Target: response regulator, MIKNLSILLVEDDDVAAEAVTRSLKKVDPKIKIIWKQNGKLALDALREKAQQKEISEPYLVLLDLNMPVMNGFEFLEHIRKDEKLNDTVVFILTTSNEDNDRTRAYHNNVAGYMVKHAIGPQFAKLATLMDAYIHAVELE

Starting binder: RLARLLRRFDFDLNFLGDDILVVKAVPRDEEARRRFPIDPDDAPEPVDPSRLSPEERREYARRADEFFERIVDVFRR

In silico complex, binder last:
Amino acid sequence: MIKNLSILLVEDDDVAAEAVTRSLKKVDPKIKIIWKQNGKLALDALREKAQQKEISEPYLVLLDLNMPVMNGFEFLEHIRKDEKLNDTVVFILTTSNEDNDRTRAYHNNVAGYMVKHAIGPQFAKLATLMDAYIHAVELE
Amino acid sequence: RLARLLRRFDFDLNFLGDDILVVKAVPRDEEARRRFPIDPDDAPEPVDPSRLSPEERREYARRADEFFERIVDVFRR
């Protein structure tokens, strides 16, 4: 499994956030999950200075699009314009794979869509791939 | 469009339905291409699994899993 992986979970519904967290912990109990209830709080956390860096690399973002304050598309646009954050790995969380916002998200270079009810198996495959790739690079 | 966590590949991940992942691993340079000889064009074409019959979906998922395992095996050799 990927060592010291952090996940920034951006989700306004605390019940959904808890369920996603439980599913991810079943895949790898060592994952550090940082939950933020909206895009503004998530963006602030990513821009926080080193004095109290809540999120450490390596990390990826699981982003719900429908949120108050700063919705998922607004957050994504801010990240992509930021010189230090523009290559952040973002996966969209959705209630089904058939969300109409897929095209707009991919124009903002998301890595893909994950479905909330299937987050465990989808994340397990992602983790397997990333672990294998990191292992290969380390043998150099 | 995938993360730039590592410098050798661009990963294109397509999560299709609940349990299907189609991976393309596109090398960024010639060394990566030589060390990890996986042709990204060998990946199954991404399709909407809801348009497939149950048997077609199972076969598509099997092919996607086989290609995924090929990628993992090459990285772990």

All structures and effects on binding described here are computed predictions, not measurements.

## Design 1

Problem: In the starting binder, our first baseline, helix residue D65 forms a salt bridge with target K125, and V72 rests on target T128. Could D65Y and V72R weaken the interaction?

Solution: Yes, the predicted loss is large, and no reliable binding arrangement emerges. Tyrosine gives up the charge pairing and arginine puts a long, charged chain into a close contact, so either could be responsible.

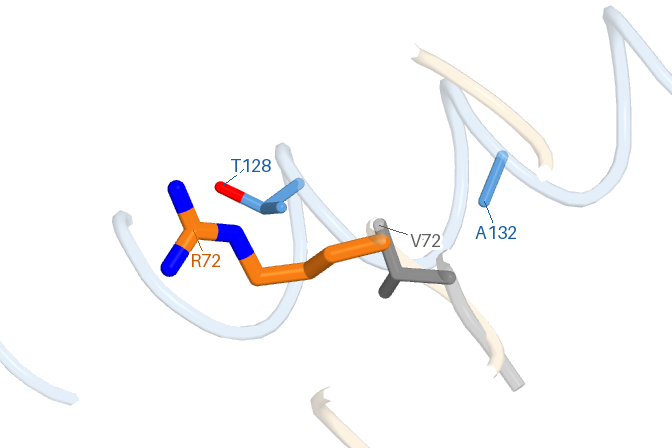
V72R beside target T128 and A132, with the old side chain gray, the new one orange and target residues blue. These views use one predicted model apiece and draw its polar contacts as dashes; the description keeps to bonds found in a majority of the models.

## Design 2

Problem: Binder L5 has no steady partner, while L6 lies against target Y133. If L5T and L6N were made, would binding suffer?

Solution: No, it is predicted to hold steady, and the baseline stays. The binder shifts, bringing N6 against target V89 while T5 grazes V89 and Y133. Neither leucine seems essential here.

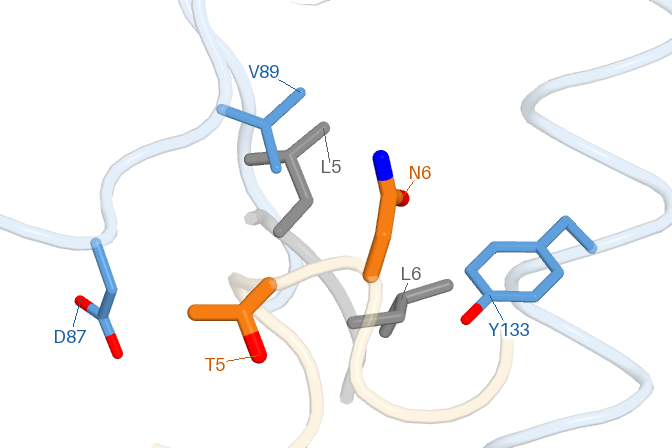
L6N and L5T near target D87, V89 and Y133, with the old binder overlaid on the new pose.

## Design 3

Problem: Binder strand residues F11 and V23 both touch target L129, and F11 also meets Y133. Does binding get worse or better with F11Y and V23E?

Solution: Much worse, most likely, as the model cannot place the binder with confidence. Both changes bring polar groups to a greasy patch, where shedding water is probably costly.

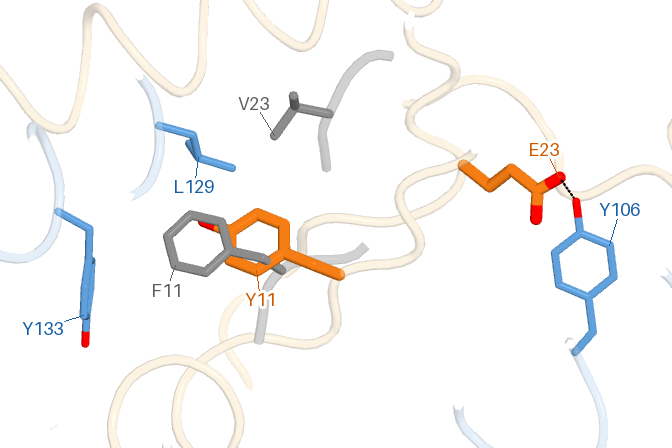
F11Y and V23E with target Y106, L129 and Y133.

## Design 4

Problem: Binder R1 has no steady contact, D19 brushes target K125, and R35 forms a salt bridge with target E140. Could R1W, D19N and R35V weaken the interaction?

Solution: Yes, a steep drop is expected. The binder moves and N19 meets target Q122, but W1 and V35 find no partner. Losing the salt bridge, along with binder D18's contacts to target H117 and A118, may contribute.

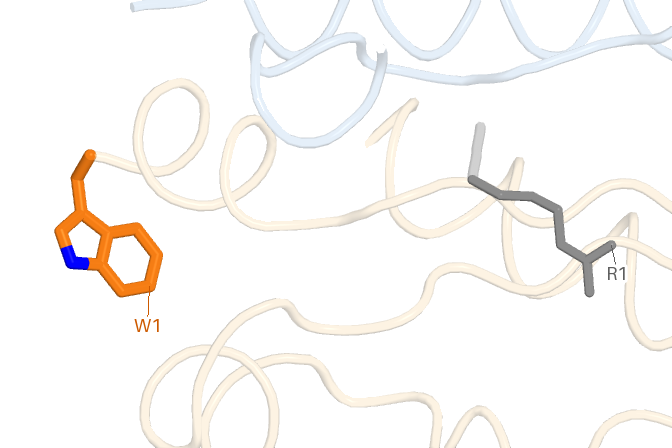
R1W, with the old binder overlaid on the new pose and no target residue close enough to draw.

## Design 5

Problem: Binder loop residue D18 hydrogen-bonds to target H117 and touches A118, while binder R1 and S50 lack steady contacts. If R1F, D18H and S50R were made, would binding suffer?

Solution: Yes, it is predicted to suffer. F1 reaches target E57 and P58, but H18 only skims its neighbours, R50 finds no partner, and binder L6 leaves target Y133. The new contact apparently cannot offset the losses.

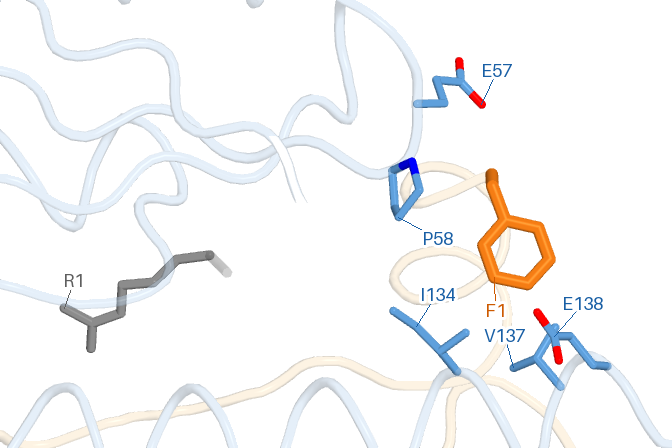
R1F near target E57, P58 and V137, with the old binder overlaid on the new pose.

## Design 6

Problem: Binder strand residues D10 and A25 make no steady contact, and V72 touches target T128. Does binding get worse or better with D10I, A25P and V72I?

Solution: Better, most likely, and this design becomes the baseline. I10 settles on target Y106 and G112, I72 spans target T128, L129 and A132, and P25 has no steady partner. The binder shifts so that its A3 and R7 reach target V137. Added nonpolar contact plausibly helps, though no single change can be credited.

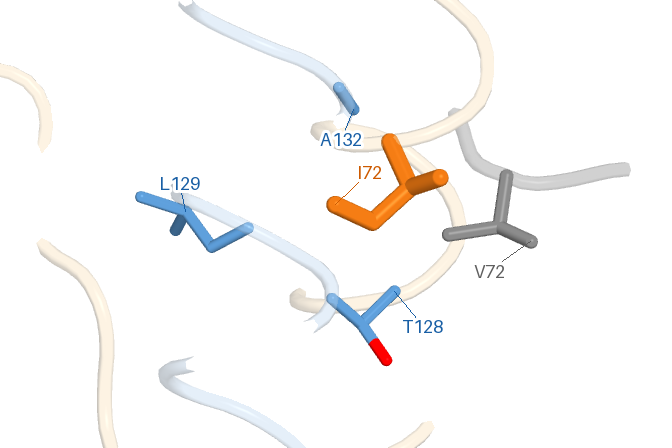
V72I with target T128, L129 and A132.

## Design 7

Problem: Binder R7 hydrogen-bonds to target D87's backbone, touches V137 and pairs with E138. Binder L13 bonds backbone to backbone with target Y113 and touches M114, while binder V26 grazes target Y106. Could R7N, L13Y and V26I weaken the interaction?

Solution: Yes, the model predicts a sharp decline. N7 keeps only the D87 bond, I26 has no steady contact, and Y13 moves to target Q122 without the backbone bond. Disturbed strand pairing and the lost salt bridge are both plausible causes.

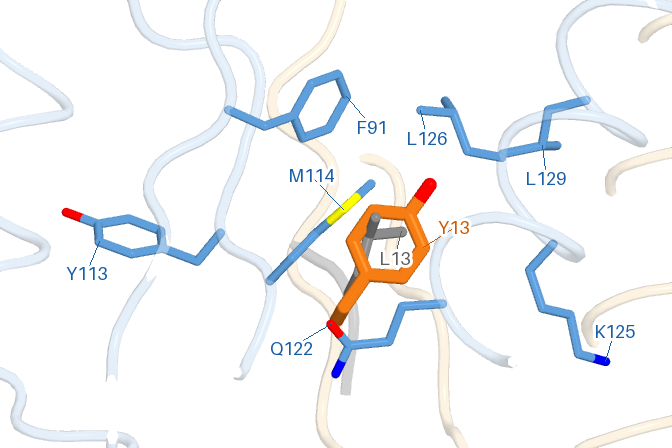
L13Y among target residues including Y113, M114 and Q122.

## Design 8

Problem: Binder F11 pairs its backbone with target A111 and Y113 and rests on Y133. Binder D12 forms a salt bridge with target R102 and a hydrogen bond with Y106. If F11L and D12S were made, would binding suffer?

Solution: No, predicted binding stays about level, and the baseline is kept. L11 preserves the backbone bonds and contacts target F91, L129 and Y133, while S12 loses both polar links. Leucine appears to fill this hydrophobic site adequately.

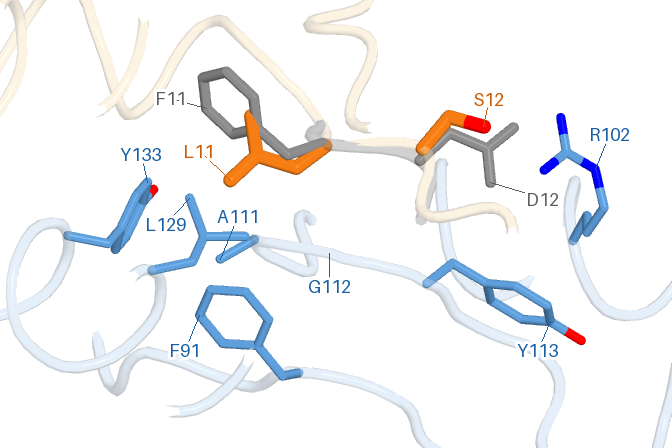
F11L and D12S with target residues including F91, R102, L129 and Y133.

## Design 9

Problem: Binder I10 lies on target Y106 and G112, binder D12 engages target R102 and Y106, and binder R76 brushes target T128 and A132. Does binding get worse or better with I10S, D12E and R76V?

Solution: Far worse, by the prediction. S10 still touches target Y106 and bonds to V110's backbone, E12 keeps only the salt bridge, and V76 loses contact. Serine may cover too little of the aromatic surface, though it is not tested alone.

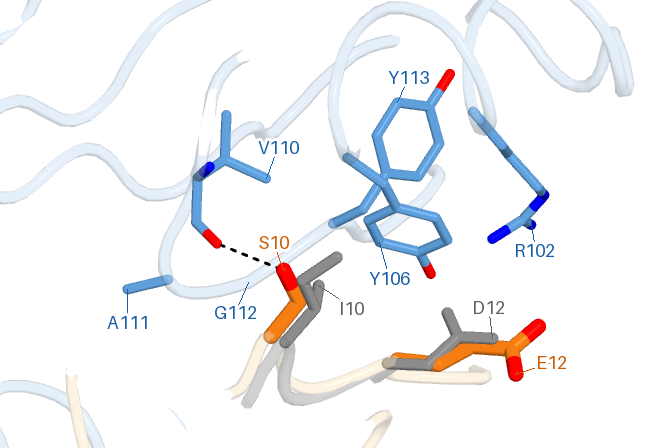
I10S and D12E near target R102, Y106, V110 and G112.

## Design 10

Problem: Binder F11 and L13 pair with the target strand at A111 and Y113, and binder I72 covers target T128, L129 and A132. Could F11M, L13N and I72S weaken the interaction?

Solution: Yes, probably severely, and the predicted complex becomes uncertain. Asparagine and serine replace hydrophobic side chains on both the strand and the helix, which may remove too much nonpolar contact.

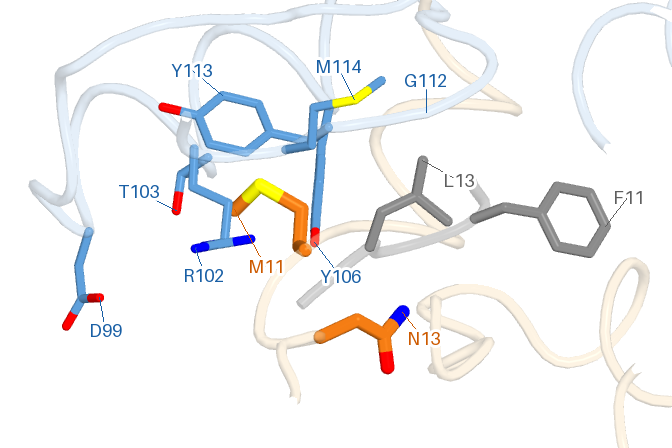
L13N and F11M overlaid on the earlier pose, near target Y106, G112, Y113 and M114.

## Design 11

Problem: Binder I10 touches target Y106 and G112, and binder L21 lies along target K125. Binder loop residue R28 hydrogen-bonds to target N109 and the backbones of Y106 and V110. If I10V, L21D and R28S were made, would binding suffer?

Solution: Yes, it is expected to suffer greatly, with no dependable placement found. Serine is probably too short for arginine's hydrogen bonds. Aspartate, although opposite in charge to lysine, cannot reproduce leucine's nonpolar contact.

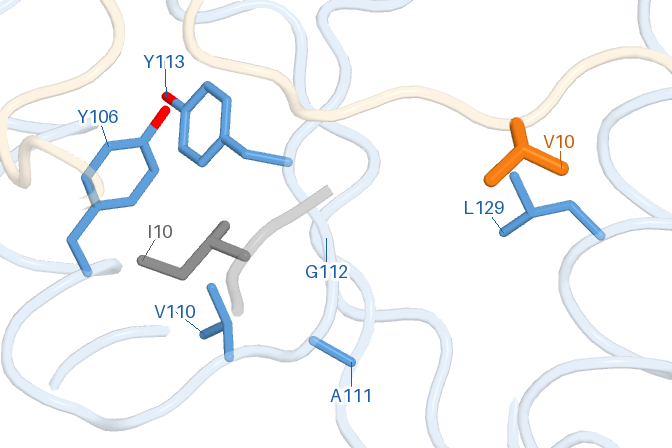
I10V overlaid on the earlier pose, near target Y106, V110 and G112.

## Design 12

Problem: Besides their backbone bonds, binder F11 and L13 rest on target Y133 and M114, respectively. Does binding get worse or better with F11A and L13F?

Solution: Considerably worse, most likely. A11 hardly reaches target A111, F13 lands on target L129, and the backbone pairing disappears. The binder's first helix also leaves target V137. Moving bulk along the strand seems to spoil its alignment.

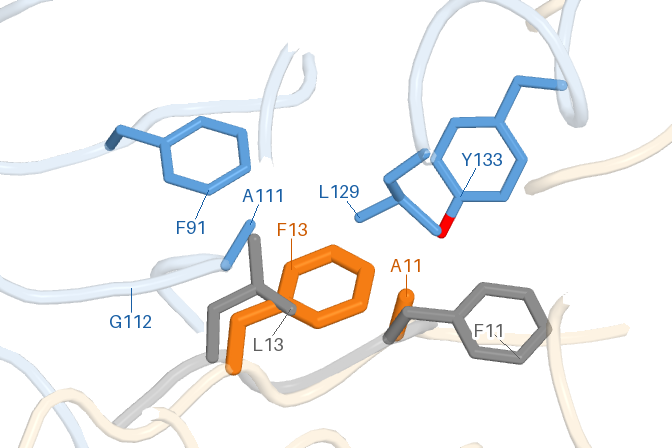
L13F and F11A near target A111, L129 and Y133, with the old binder overlaid on the new pose.

## Design 13

Problem: Binder F11 and L13 hold the strand against target A111, Y113, M114 and Y133, while binder R76 skims target T128 and A132. Could F11V, L13Y and R76T weaken the interaction?

Solution: Yes, the computed loss is large. V11 now touches target M114, Y13 reaches target G120, Q122 and F123, and T76 grazes target A132. The strand appears to slide along the target, trading its backbone pairing for less useful contacts.

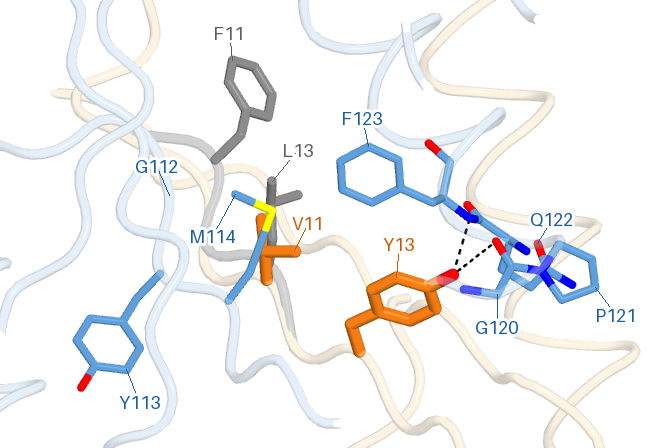
L13Y and F11V near target M114, G120, Q122 and F123, with the old binder overlaid on the new pose.

## Design 14

Problem: Binder L2 brushes target A136, binder I10 covers target Y106 and G112, and binder F11 meets target Y133 while pairing with the strand. If L2F, I10V and F11L were made, would binding suffer?

Solution: No, the model expects little difference, so the baseline stands. F2 grazes target E140, V10 retains target Y106, and L11 again keeps the backbone bonds while touching target F91, L129 and Y133. Valine's tolerance here suggests that L21D or R28S drives the predicted loss in design 11.

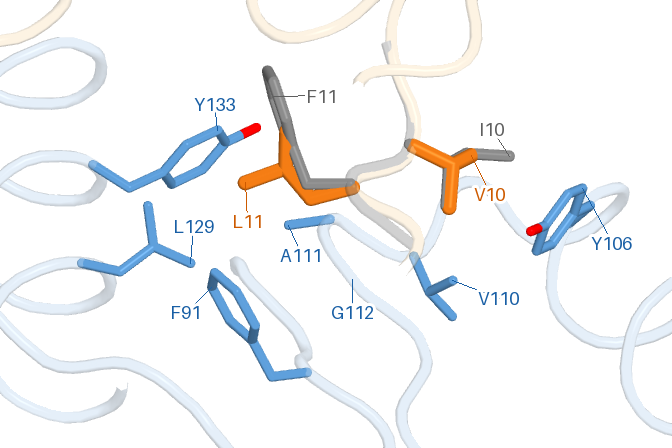
F11L and I10V with target residues including F91, Y106, L129 and Y133.

## Design 15

Problem: Binder I10 and D12 both contact target Y106, and D12 also pairs with target R102. Binder helix residue F75 covers target L129, A132 and Y133. Does binding get worse or better with I10D, D12F and F75L?

Solution: Much worse, the prediction says. D10 loses contact, F12 touches Y106 without a salt bridge, and L75 no longer reaches L129. Thinner hydrophobic coverage is a plausible cause, since design 8 tolerates losing the same salt bridge.

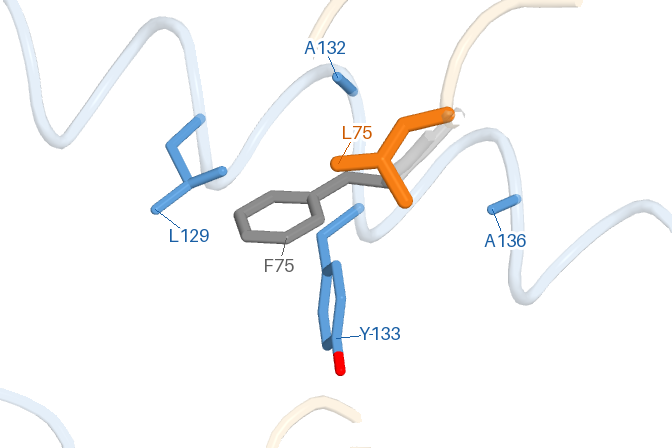
F75L with target L129, A132, Y133 and A136.

## Design 16

Problem: Binder A3 touches target V137, and binder D12 links to target R102 and Y106. Could A3G and D12E weaken the interaction?

Solution: Unlikely; they are predicted to strengthen it, and both are carried forward. G3 only brushes the target, while E12 keeps both polar links and also lies against Y106. Glutamate's extra length may help, but it is not separated from A3G, and design 9 suggests that its benefit depends on the surrounding residues.

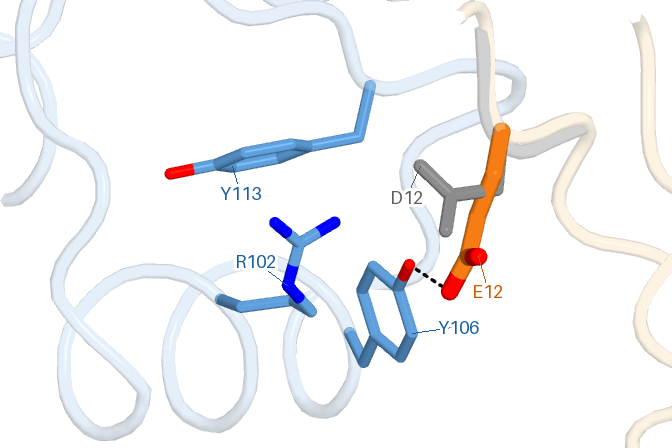
D12E with target R102, Y106 and Y113.

## What the target wants

The best design overall is design 16, predicted to bind far better than the start. It carries A3G, D10I, D12E, A25P and V72I.

Final binder: RLGRLLRRFIFELNFLGDDILVVKPVPRDEEARRRFPIDPDDAPEPVDPSRLSPEERREYARRADEFFERIIDVFRR

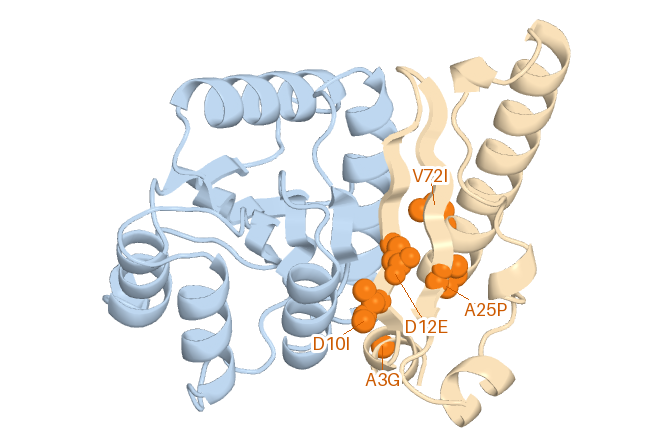
The final complex, with the target pale blue, the binder pale orange and side chains that differ from the start shown as orange spheres.

The predictions favor a binder strand paired with target A111 and Y113. Along it, they favor isoleucine or valine at 10 against target Y106, phenylalanine or leucine at 11 against target Y133, and leucine at 13 against target M114. Glutamate at 12 suits target R102 and Y106, and binder F15 covers target M114, Q122, F123 and L126.

Hydrophobic binder residues L21, V23, F68, I72 and F75 cover the target helix from K125 to Y133. Around this core, binder D65 pairs with target K125, while binder R7 and R28 hydrogen-bond to target backbone.

The predictions discourage polar or charged replacements at 10, 21, 23 and 72, shrinking 11 to alanine or valine, and aromatic or polar residues at 13. Because these changes always come with others, each warning is an inference.